Designing a minibinder against a PD(D/E)XK endonuclease domain

A binder at this site must cover a partly greasy helical surface bordered by charged side chains and loops, burying nonpolar groups without stranding polar ones away from water. The target is a PD(D/E)XK endonuclease domain-containing protein from Rhodobacterales, and the sequence shown may be only one domain of it. The 67-residue binder has an acidic leading loop and two helices. All structures and effects here come from computation, not experiment.

Target: MVKDYKRYRVAQMGESLVVAELGRNGIVATSFSGNLPEADIVATCDGKTLLLQVKTMSGTSTHVKAEDLLDIELDFPKQTVTPKPALGNPDLIFVYVQLGDNLAGVKFYILTQLQLQEIIFDGYKNYLDKNDGERPRNKESKHASISIDQLANFEGNWDLIKERLGMPLDQT

Starting binder: GDDDDDDDDDEDDEEIFKIVFKLMRELIARLARRIASDDDGSASSRFTRRVLAEAEELLREFEREDQ

In silico complex, binder last:
């Protein structure tokens, strides 16, 4: 029995929540049933499409694969880090889903891959700088995570998706 | 917060699964209520029915695996 099986089901729940919430915002969306490496959801409005990737958090933080966004060079016991100069789709939209005890408690954080890269780079660089270019314990670790504090400015940012799809924003 | 270098949170998986089951049932109930009140054949209504069908299928898969 594969331990990652539960994580796959948690990811499917996050995708269902995003699709349903997009619908509440007037946006038609479809989850890919296949294994597309670039996106989980296609959102569409009036002939325009937007690709979304969903990351589900059961708590206040989740793992991020730093090497998807950063170039990390090991020179033991130090590391150097730079943002990757070319991302496959820098405009890819990430939706982080923070699960709650009920539907009303679920929160969504919406940002671009470039914004995500900036957050992860800043956190990783700051962590190294605090310890003279070294990870404090395992010197070869490339571990990174993202927290709701780092995502706070993106909570409920459905307007990013609406703007990219050419939809009118709320007038209230 | 501070990142840990090498931590794994394996103990959260069971609690996460309980939350997922609860949220899926709540989502299904909310979608069903929207259909019962707004079933007018519109594109929005058809989309809601599709999302409900997908959520119900996913819950059946979860329940089958939890045997």
């Amino acid at each position: 029995m594969v331990k990652d099986y539960k994580r796959y089901r948690v990811a499917q729940m996050g995708e269902s929540l995003v699709v349903a919430e997009l619908g509440r915002n007037g946006i038609v969306a479809t989850s890919f049933s296949g294994n597309l490496p670039e996106a989980d959801i296609v959102a569409t409005c009036d002939g325009k499409t937007l690709l979304l990737q969903v990351k589900t958090m059961s708590g206040t933080s989740t793992h991020v694969k730093a090497e998807d966004l950063l170039d990390i060079e090991l020179d033991f016991p130090k590391q150097t880090v730079t943002p990757k100069p070319a991302l496959g789709n820098p405009d890819l939209i990430f939706v982080y889903v923070q699960l709650g005890d009920n539907l009303a408690g679920v929160k969504f954080y919406i940002l671009t891959q470039l914004q995500l890269q900036e957050i992860i780079f800043d956190g990783y660089k700051n962590y190294l700088d605090k310890n003279d270019g070294e990870r404090p314990r395992n010197k070869e670790s490339k571990h990174a995570s993202i927290s709701i504090d780092q995502l706070a400015n993106f909570e409920g940012n459905w307007d990013l998706i609406k703007e990219r799809l050419g939809m009118p924003l709320d007038q209230t | 917060g501070d990142d840990d270098d090498d931590d794994d949170d394996d103990e959260d998986d069971e609690e996460i699964f309980k939350i997922v089951f609860k949220l899926m049932r709540e989502l299904i109930a909310r979608l069903a209520r929207r259909i019962a009140s707004d079933d007018d054949g519109s594109a929005s209504s058809r989309f809601t029915r599709r999302v409900l069908a997908e959520a119900e299928e996913l819950l059946r898969e979860f329940e089958r695996e939890d045997q």

Each step mutates the incumbent, the best design so far, which is initially the starting binder. Mutated residues always belong to the binder, and their contact partners to the target.

1. G1D changes a loop glycine with no steady contact, and L58I changes a second-helix leucine lying against target Gln12. The pair is predicted to impair binding. No reliable pose emerges, so the cause is uncertain, though isoleucine branches nearer the backbone and may suit this helical position less well.

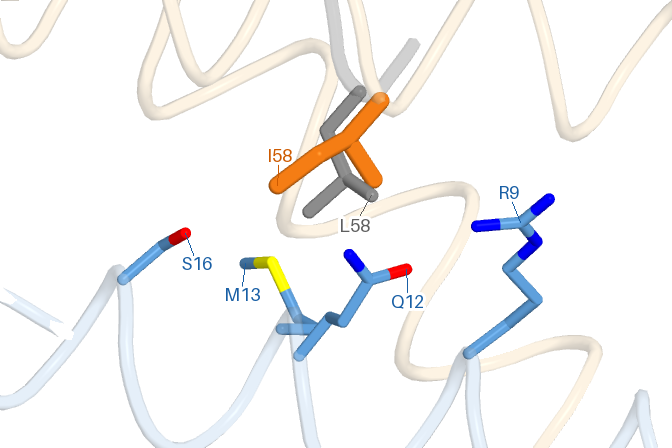
L58I near target Arg9, Gln12, Met13 and Ser16, with the old side chain gray, the new one orange and target residues blue. Dashes in these pictures mark polar contacts in a single prediction; the text follows the consensus of the predictions, so the two can differ.

2. D5S removes a loop carboxylate paired with target Arg135, while F62H replaces a ring resting on Arg9. Binding is predicted to be impaired, and the variant cannot be placed with confidence. Losing either the charge pair or some nonpolar cover could be responsible.

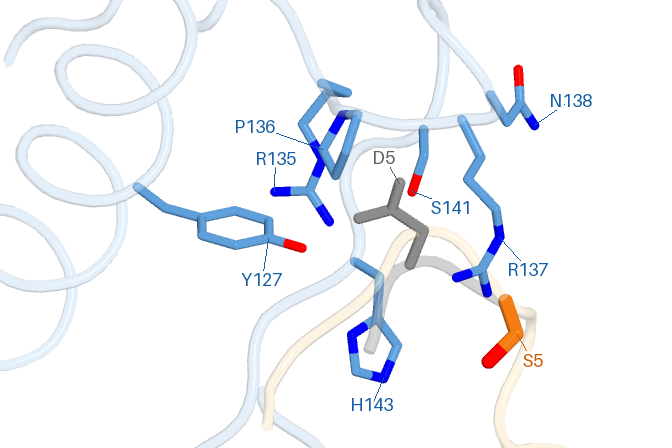
D5S beside target Arg135, Pro136, Arg137 and Asn138.

3. In the first helix, E14M replaces the salt-bridge partner of target Lys6, and K22N replaces a lysine hydrogen-bonded to the Asp101 backbone. Together they are predicted to impair binding. The pose is uncertain, but methionine cannot balance a lysine's charge, which may matter.

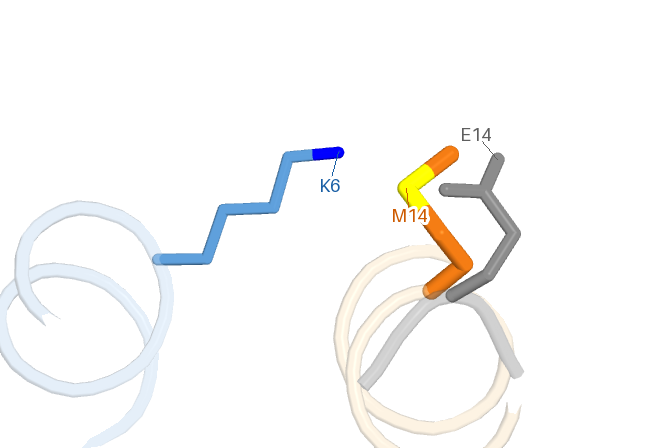
E14M beside target Lys6.

4. K22S shortens the lysine that reaches the target's Asp101 backbone, and E61Q neutralizes a glutamate paired with Arg9. Predicted binding is essentially unchanged, and the incumbent stays. Ser22 makes no steady contact, while Gln61 lies against Arg9 and hydrogen-bonds to it. Neither original interaction appears essential.

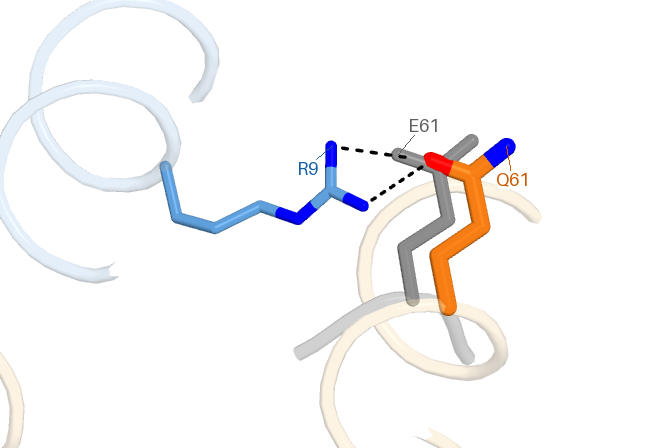
E61Q beside target Arg9.

5. L23S changes a leucine nestled among target Met13, Leu99, Asn102, Leu103 and Val106, and R30N changes an arginine lying on Leu103 near Arg24. The pair is predicted to impair binding severely, leaving no dependable pose. A small polar serine would probably leave the greasy pocket underfilled.

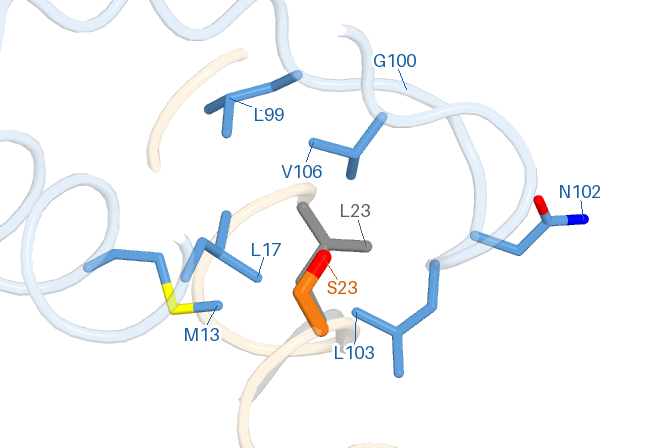
L23S, laid onto the earlier pose, among target Met13, Leu99, Leu103 and Val106.

6. G1D again alters the free end of the loop, now with L27Y at a leucine touching target Ser16, Ala20 and Leu103. A large impairment of binding is predicted. No convincing complex forms in the model, perhaps because tyrosine's rigid ring crowds a space that accommodates leucine.

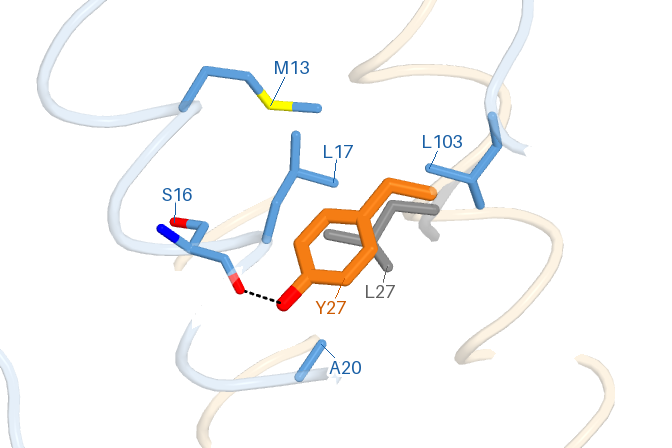
L27Y near target Ser16, Leu17, Ala20 and Leu103.

7. F17Y adds a hydroxyl to a ring lying on target Lys6 and Arg9, and L27F replaces the leucine against Ser16, Ala20 and Leu103. These mutations are predicted to impair binding, with placement uncertain. Both rings tried at position 27 accompany losses, suggesting a shape problem, although neither is tested alone.

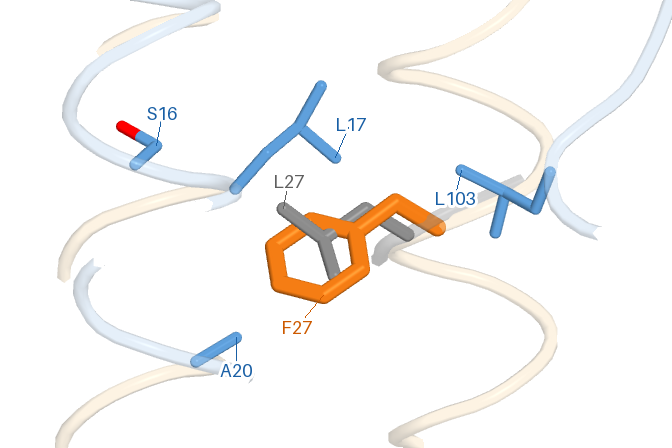
L27F near target Ser16, Leu17, Ala20 and Leu103.

8. L23E puts a carboxylate in place of the leucine beside target Leu99 and Val106, while R34E reverses a charge that only grazes Gly23 and Arg24. The combination is predicted to impair binding greatly and yields no trustworthy pose. The cost of stripping water from a charge in a nonpolar pocket is a likely reason.

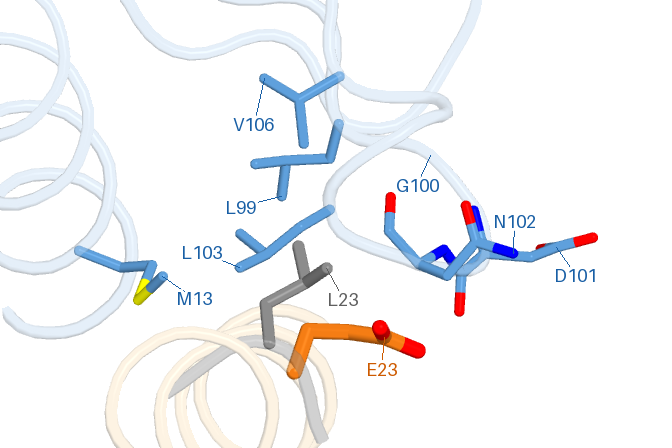
L23E, laid onto the earlier pose, among target Met13, Leu99, Leu103 and Val106.

9. L58F enlarges the leucine on target Gln12, and E65R replaces a glutamate that hydrogen-bonds to Tyr5 and pairs with Arg9. Predicted binding is severely impaired. The geometry is unresolved, but arginine facing Arg9 could turn attraction into repulsion, and the ring may fit poorly.

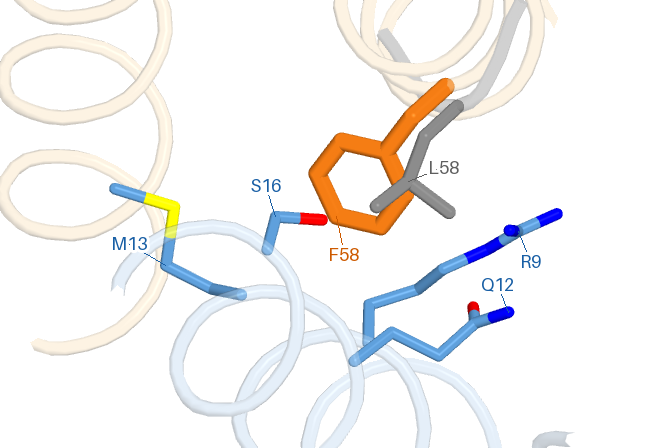
L58F near target Arg9, Gln12, Met13 and Ser16.

10. D7Y replaces a loop aspartate that brushes target His143, and L27M replaces the leucine against Ser16, Ala20 and Leu103. The pair is predicted to improve binding and becomes the incumbent. Tyr7 rests on His143, while Met27 keeps leucine's partners and adds Leu17. Binder Asp2 gains a backbone hydrogen bond to target Tyr127, though binder Leu23 loses touch with Leu103. Flexible methionine may fit where rings do not, but either mutation could supply the gain.

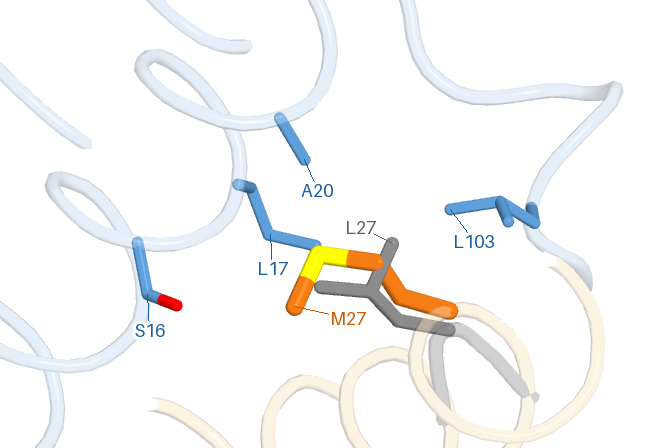
L27M near target Ser16, Leu17, Ala20 and Leu103.

11. D2E lengthens an aspartate engaging target Tyr127 and Lys130, and E14L replaces the glutamate paired with Lys6. This step is predicted to impair binding sharply, and no pose is credible. As in step 3, a nonpolar residue at position 14 would forfeit a salt bridge, though the loop mutation may contribute.

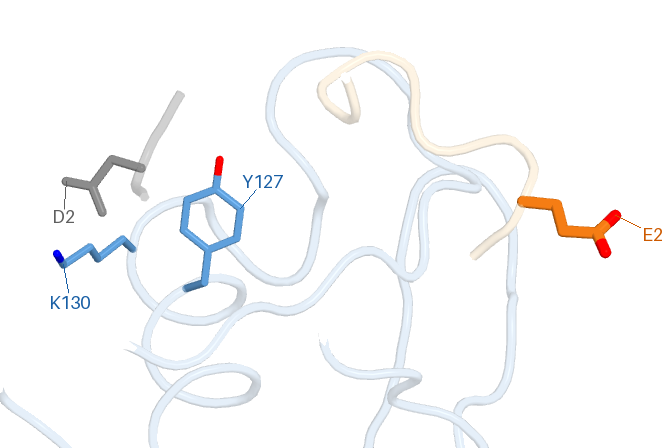
D2E, laid onto the earlier pose, beside target Tyr127 and Lys130.

12. E26Y changes a glutamate that touches target Asn102 and hydrogen-bonds to the Leu103 backbone. R30E reverses an arginine that now pairs with Glu21 despite neighboring Arg24. Binding is predicted to be greatly impaired, with no settled pose. Any relief of repulsion from Arg24 may be outweighed by facing Glu21 with an acid or losing the backbone bond.

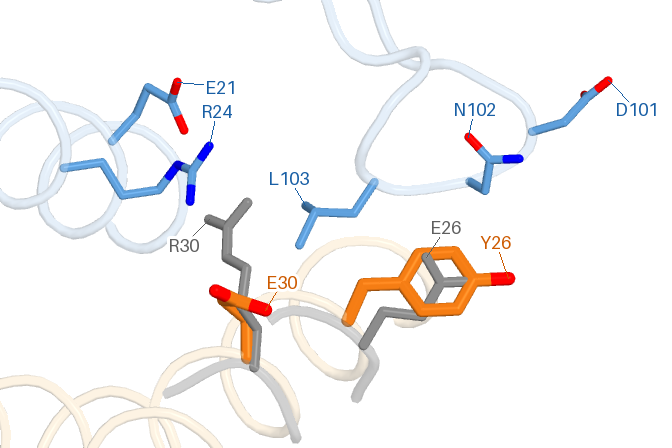
E26Y and R30E, laid onto the earlier pose, near target Glu21, Arg24, Asn102 and Leu103.

13. R30H replaces the arginine spanning target Glu21, Arg24 and Leu103, and R34K changes one that skims Gly23 and Arg24. The mutations are predicted to impair binding severely. His30 only grazes Leu103, Lys34 has no steady partner, and the binder's loop loses contacts with Tyr127 and His143. Histidine probably lacks the reach and charge to engage Glu21.

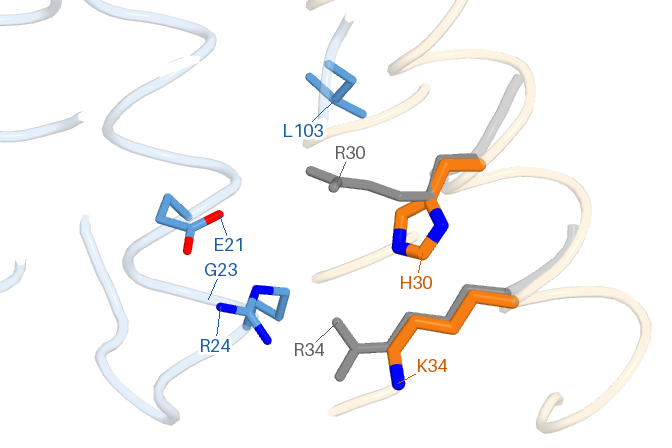
R30H and R34K near target Glu21, Gly23, Arg24 and Leu103.

14. K22A removes the side chain bonded to the target's Asp101 backbone, and L23F enlarges the leucine among Leu17, Leu99, Asn102 and Val106. A large impairment of binding is predicted, without a reliable pose. Because step 4 tolerates shortening Lys22, an overfilled pocket at position 23 is the likelier explanation.

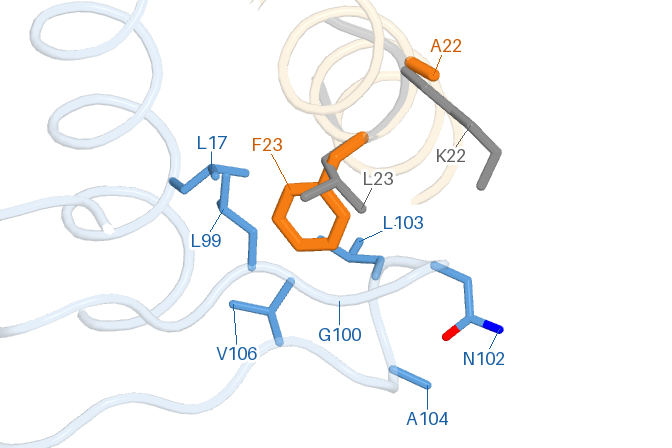
L23F and K22A, laid onto the earlier pose, near target Leu17, Leu99, Asn102 and Val106.

15. D4F replaces a loop aspartate lightly touching target Tyr127, Arg135, Arg137 and His143, while A55V enlarges an alanine just reaching Ser16. The pair is predicted to impair binding greatly, and the variant's position is undetermined. Such faint original contacts do not explain so large a loss.

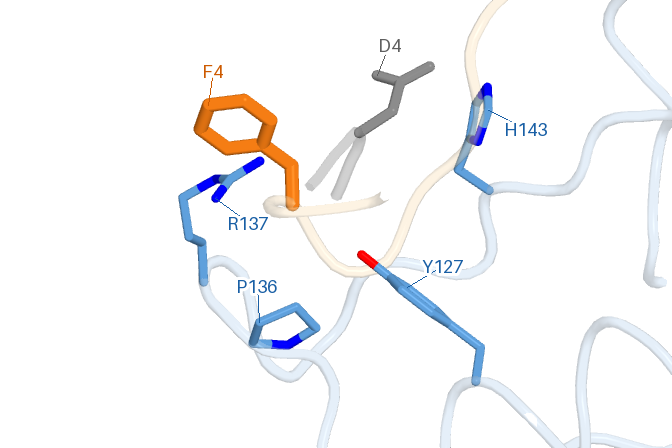
D4F, laid onto the earlier pose, near target Tyr127, Pro136, Arg137 and His143.

16. L23I reshapes the leucine among target Leu17, Leu99, Asn102 and Val106, and E61K reverses the charge paired with Arg9. Binding is predicted to improve, and both mutations join the incumbent. Ile23 keeps those neighbors and reaches Leu103, whereas Lys61 merely brushes Tyr5 and Tyr8. Binder Phe21 gains contact with target Met13, while binder Glu65 loses its bridge to Arg9. Isoleucine plausibly fits the pocket better at the same size, though its effect is not isolated.

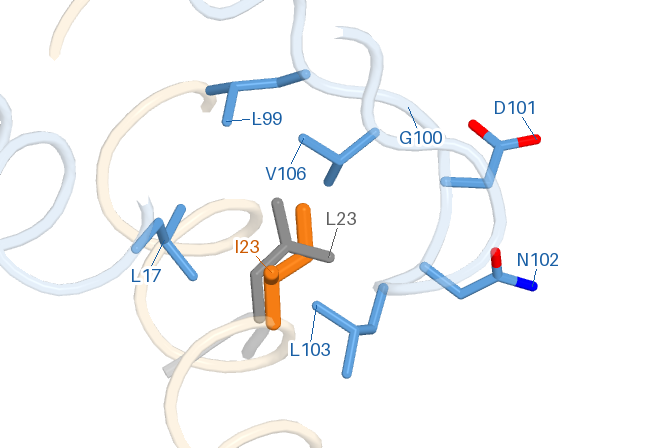
L23I among target Leu17, Leu99, Asn102, Leu103 and Val106.

17. V20I enlarges a valine lying on target Val10, Met13 and Leu99, and K61E restores glutamate where lysine brushes Tyr5 and Tyr8. The step is predicted to impair binding. Ile20 adds Leu17 to its partners, Glu61 has no steady contact, and binder Leu59 loses Met13. The extra bulk may disturb neighboring packing, or the reversion may be responsible.

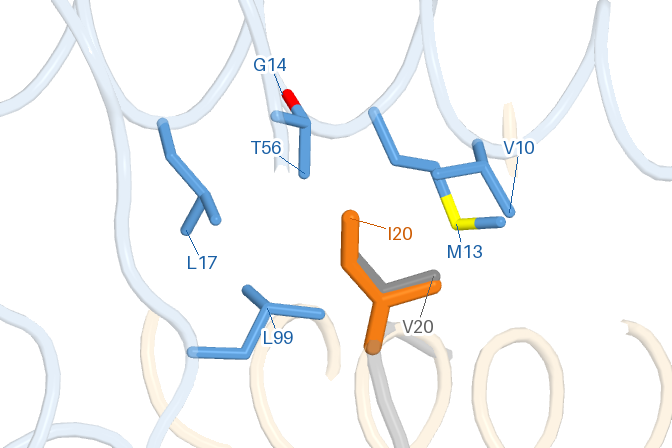
V20I near target Val10, Met13, Leu17 and Leu99.

18. D8E lengthens a loop aspartate with a backbone hydrogen bond to target Lys3 and a salt bridge to Arg7. F62H replaces the ring now covering Arg9, Gln12 and Met13. Predicted binding is impaired. Glu8 holds no steady contact, while His62 stays against Arg9 and Met13 and hydrogen-bonds to Gln12. That bond seemingly cannot offset the lost loop contacts or reduced nonpolar cover.

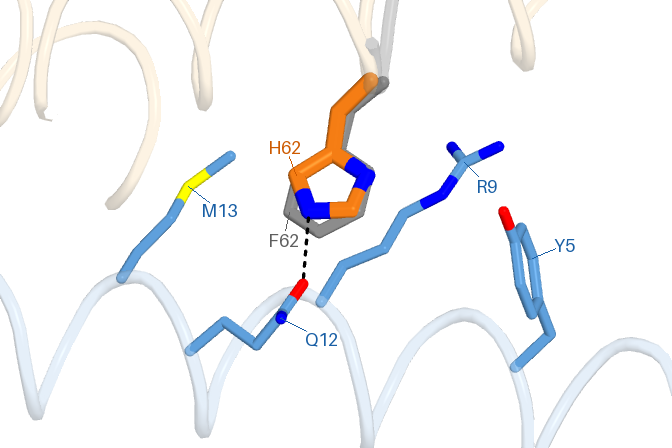
F62H near target Tyr5, Arg9, Gln12 and Met13.

19. K61E again replaces the lysine near target Tyr5 and Tyr8, and E65D shortens a glutamate hydrogen-bonded to Tyr5. The pair is predicted to impair binding. Asp65 keeps Tyr5 and both acids pair with Arg9, but binder Phe17 loses Met13 and binder Val20 loses Leu99. The exposed salt bridges may be worth less than that packing.

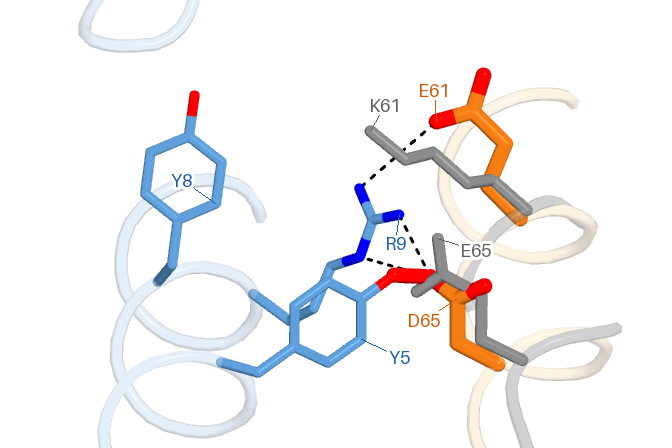
E65D and K61E near target Tyr5, Tyr8 and Arg9.

The best design is the incumbent from step 16, which carries D7Y, L23I, M27 from L27M, and E61K. Its modelled interface is confident, and it is predicted to bind far better than the starting binder.

Final binder: GDDDDDYDDDEDDEEIFKIVFKIMREMIARLARRIASDDDGSASSRFTRRVLAEAEELLRKFEREDQ

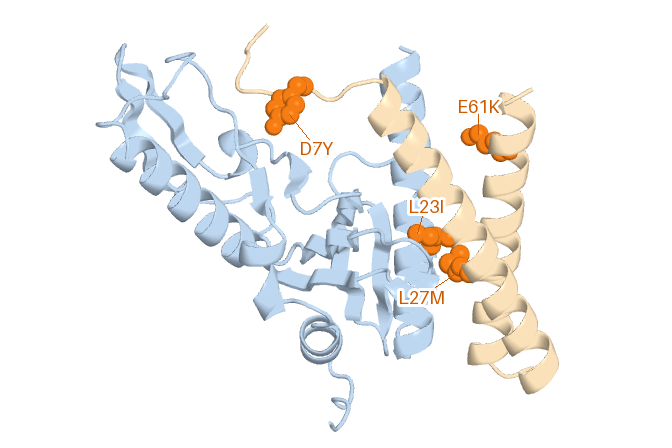
The final complex, with the target pale blue, the binder pale orange and side chains that differ from the start as orange spheres.

The predictions favor a closely fitted nonpolar core. Binder Val20, Ile23, Met24 and Met27 together cover target Met13, Leu17, Leu99 and Leu103. Position 23 appears to need a medium aliphatic side chain, with small polar, charged and aromatic replacements all accompanying large losses. Position 27 appears to suit a flexible nonpolar chain and to disfavor rings. In the binder's second helix, Leu58 and Phe62 are best retained over target Gln12 and Met13, while Phe47, never varied, covers Val19.

Around this core, the predictions favor binder Glu14 facing target Lys6, Glu26 at the Leu103 backbone, Arg30 reaching Glu21, Glu65 at Tyr5, and loop aspartates near Arg7 and Arg135. Binder position 22 seems more tolerant, and position 61 needs no acid. Extra bulk in the core, buried charge and salt bridges gained at the expense of packing are best avoided. Since every mutation is tested with a partner, these preferences remain inferences.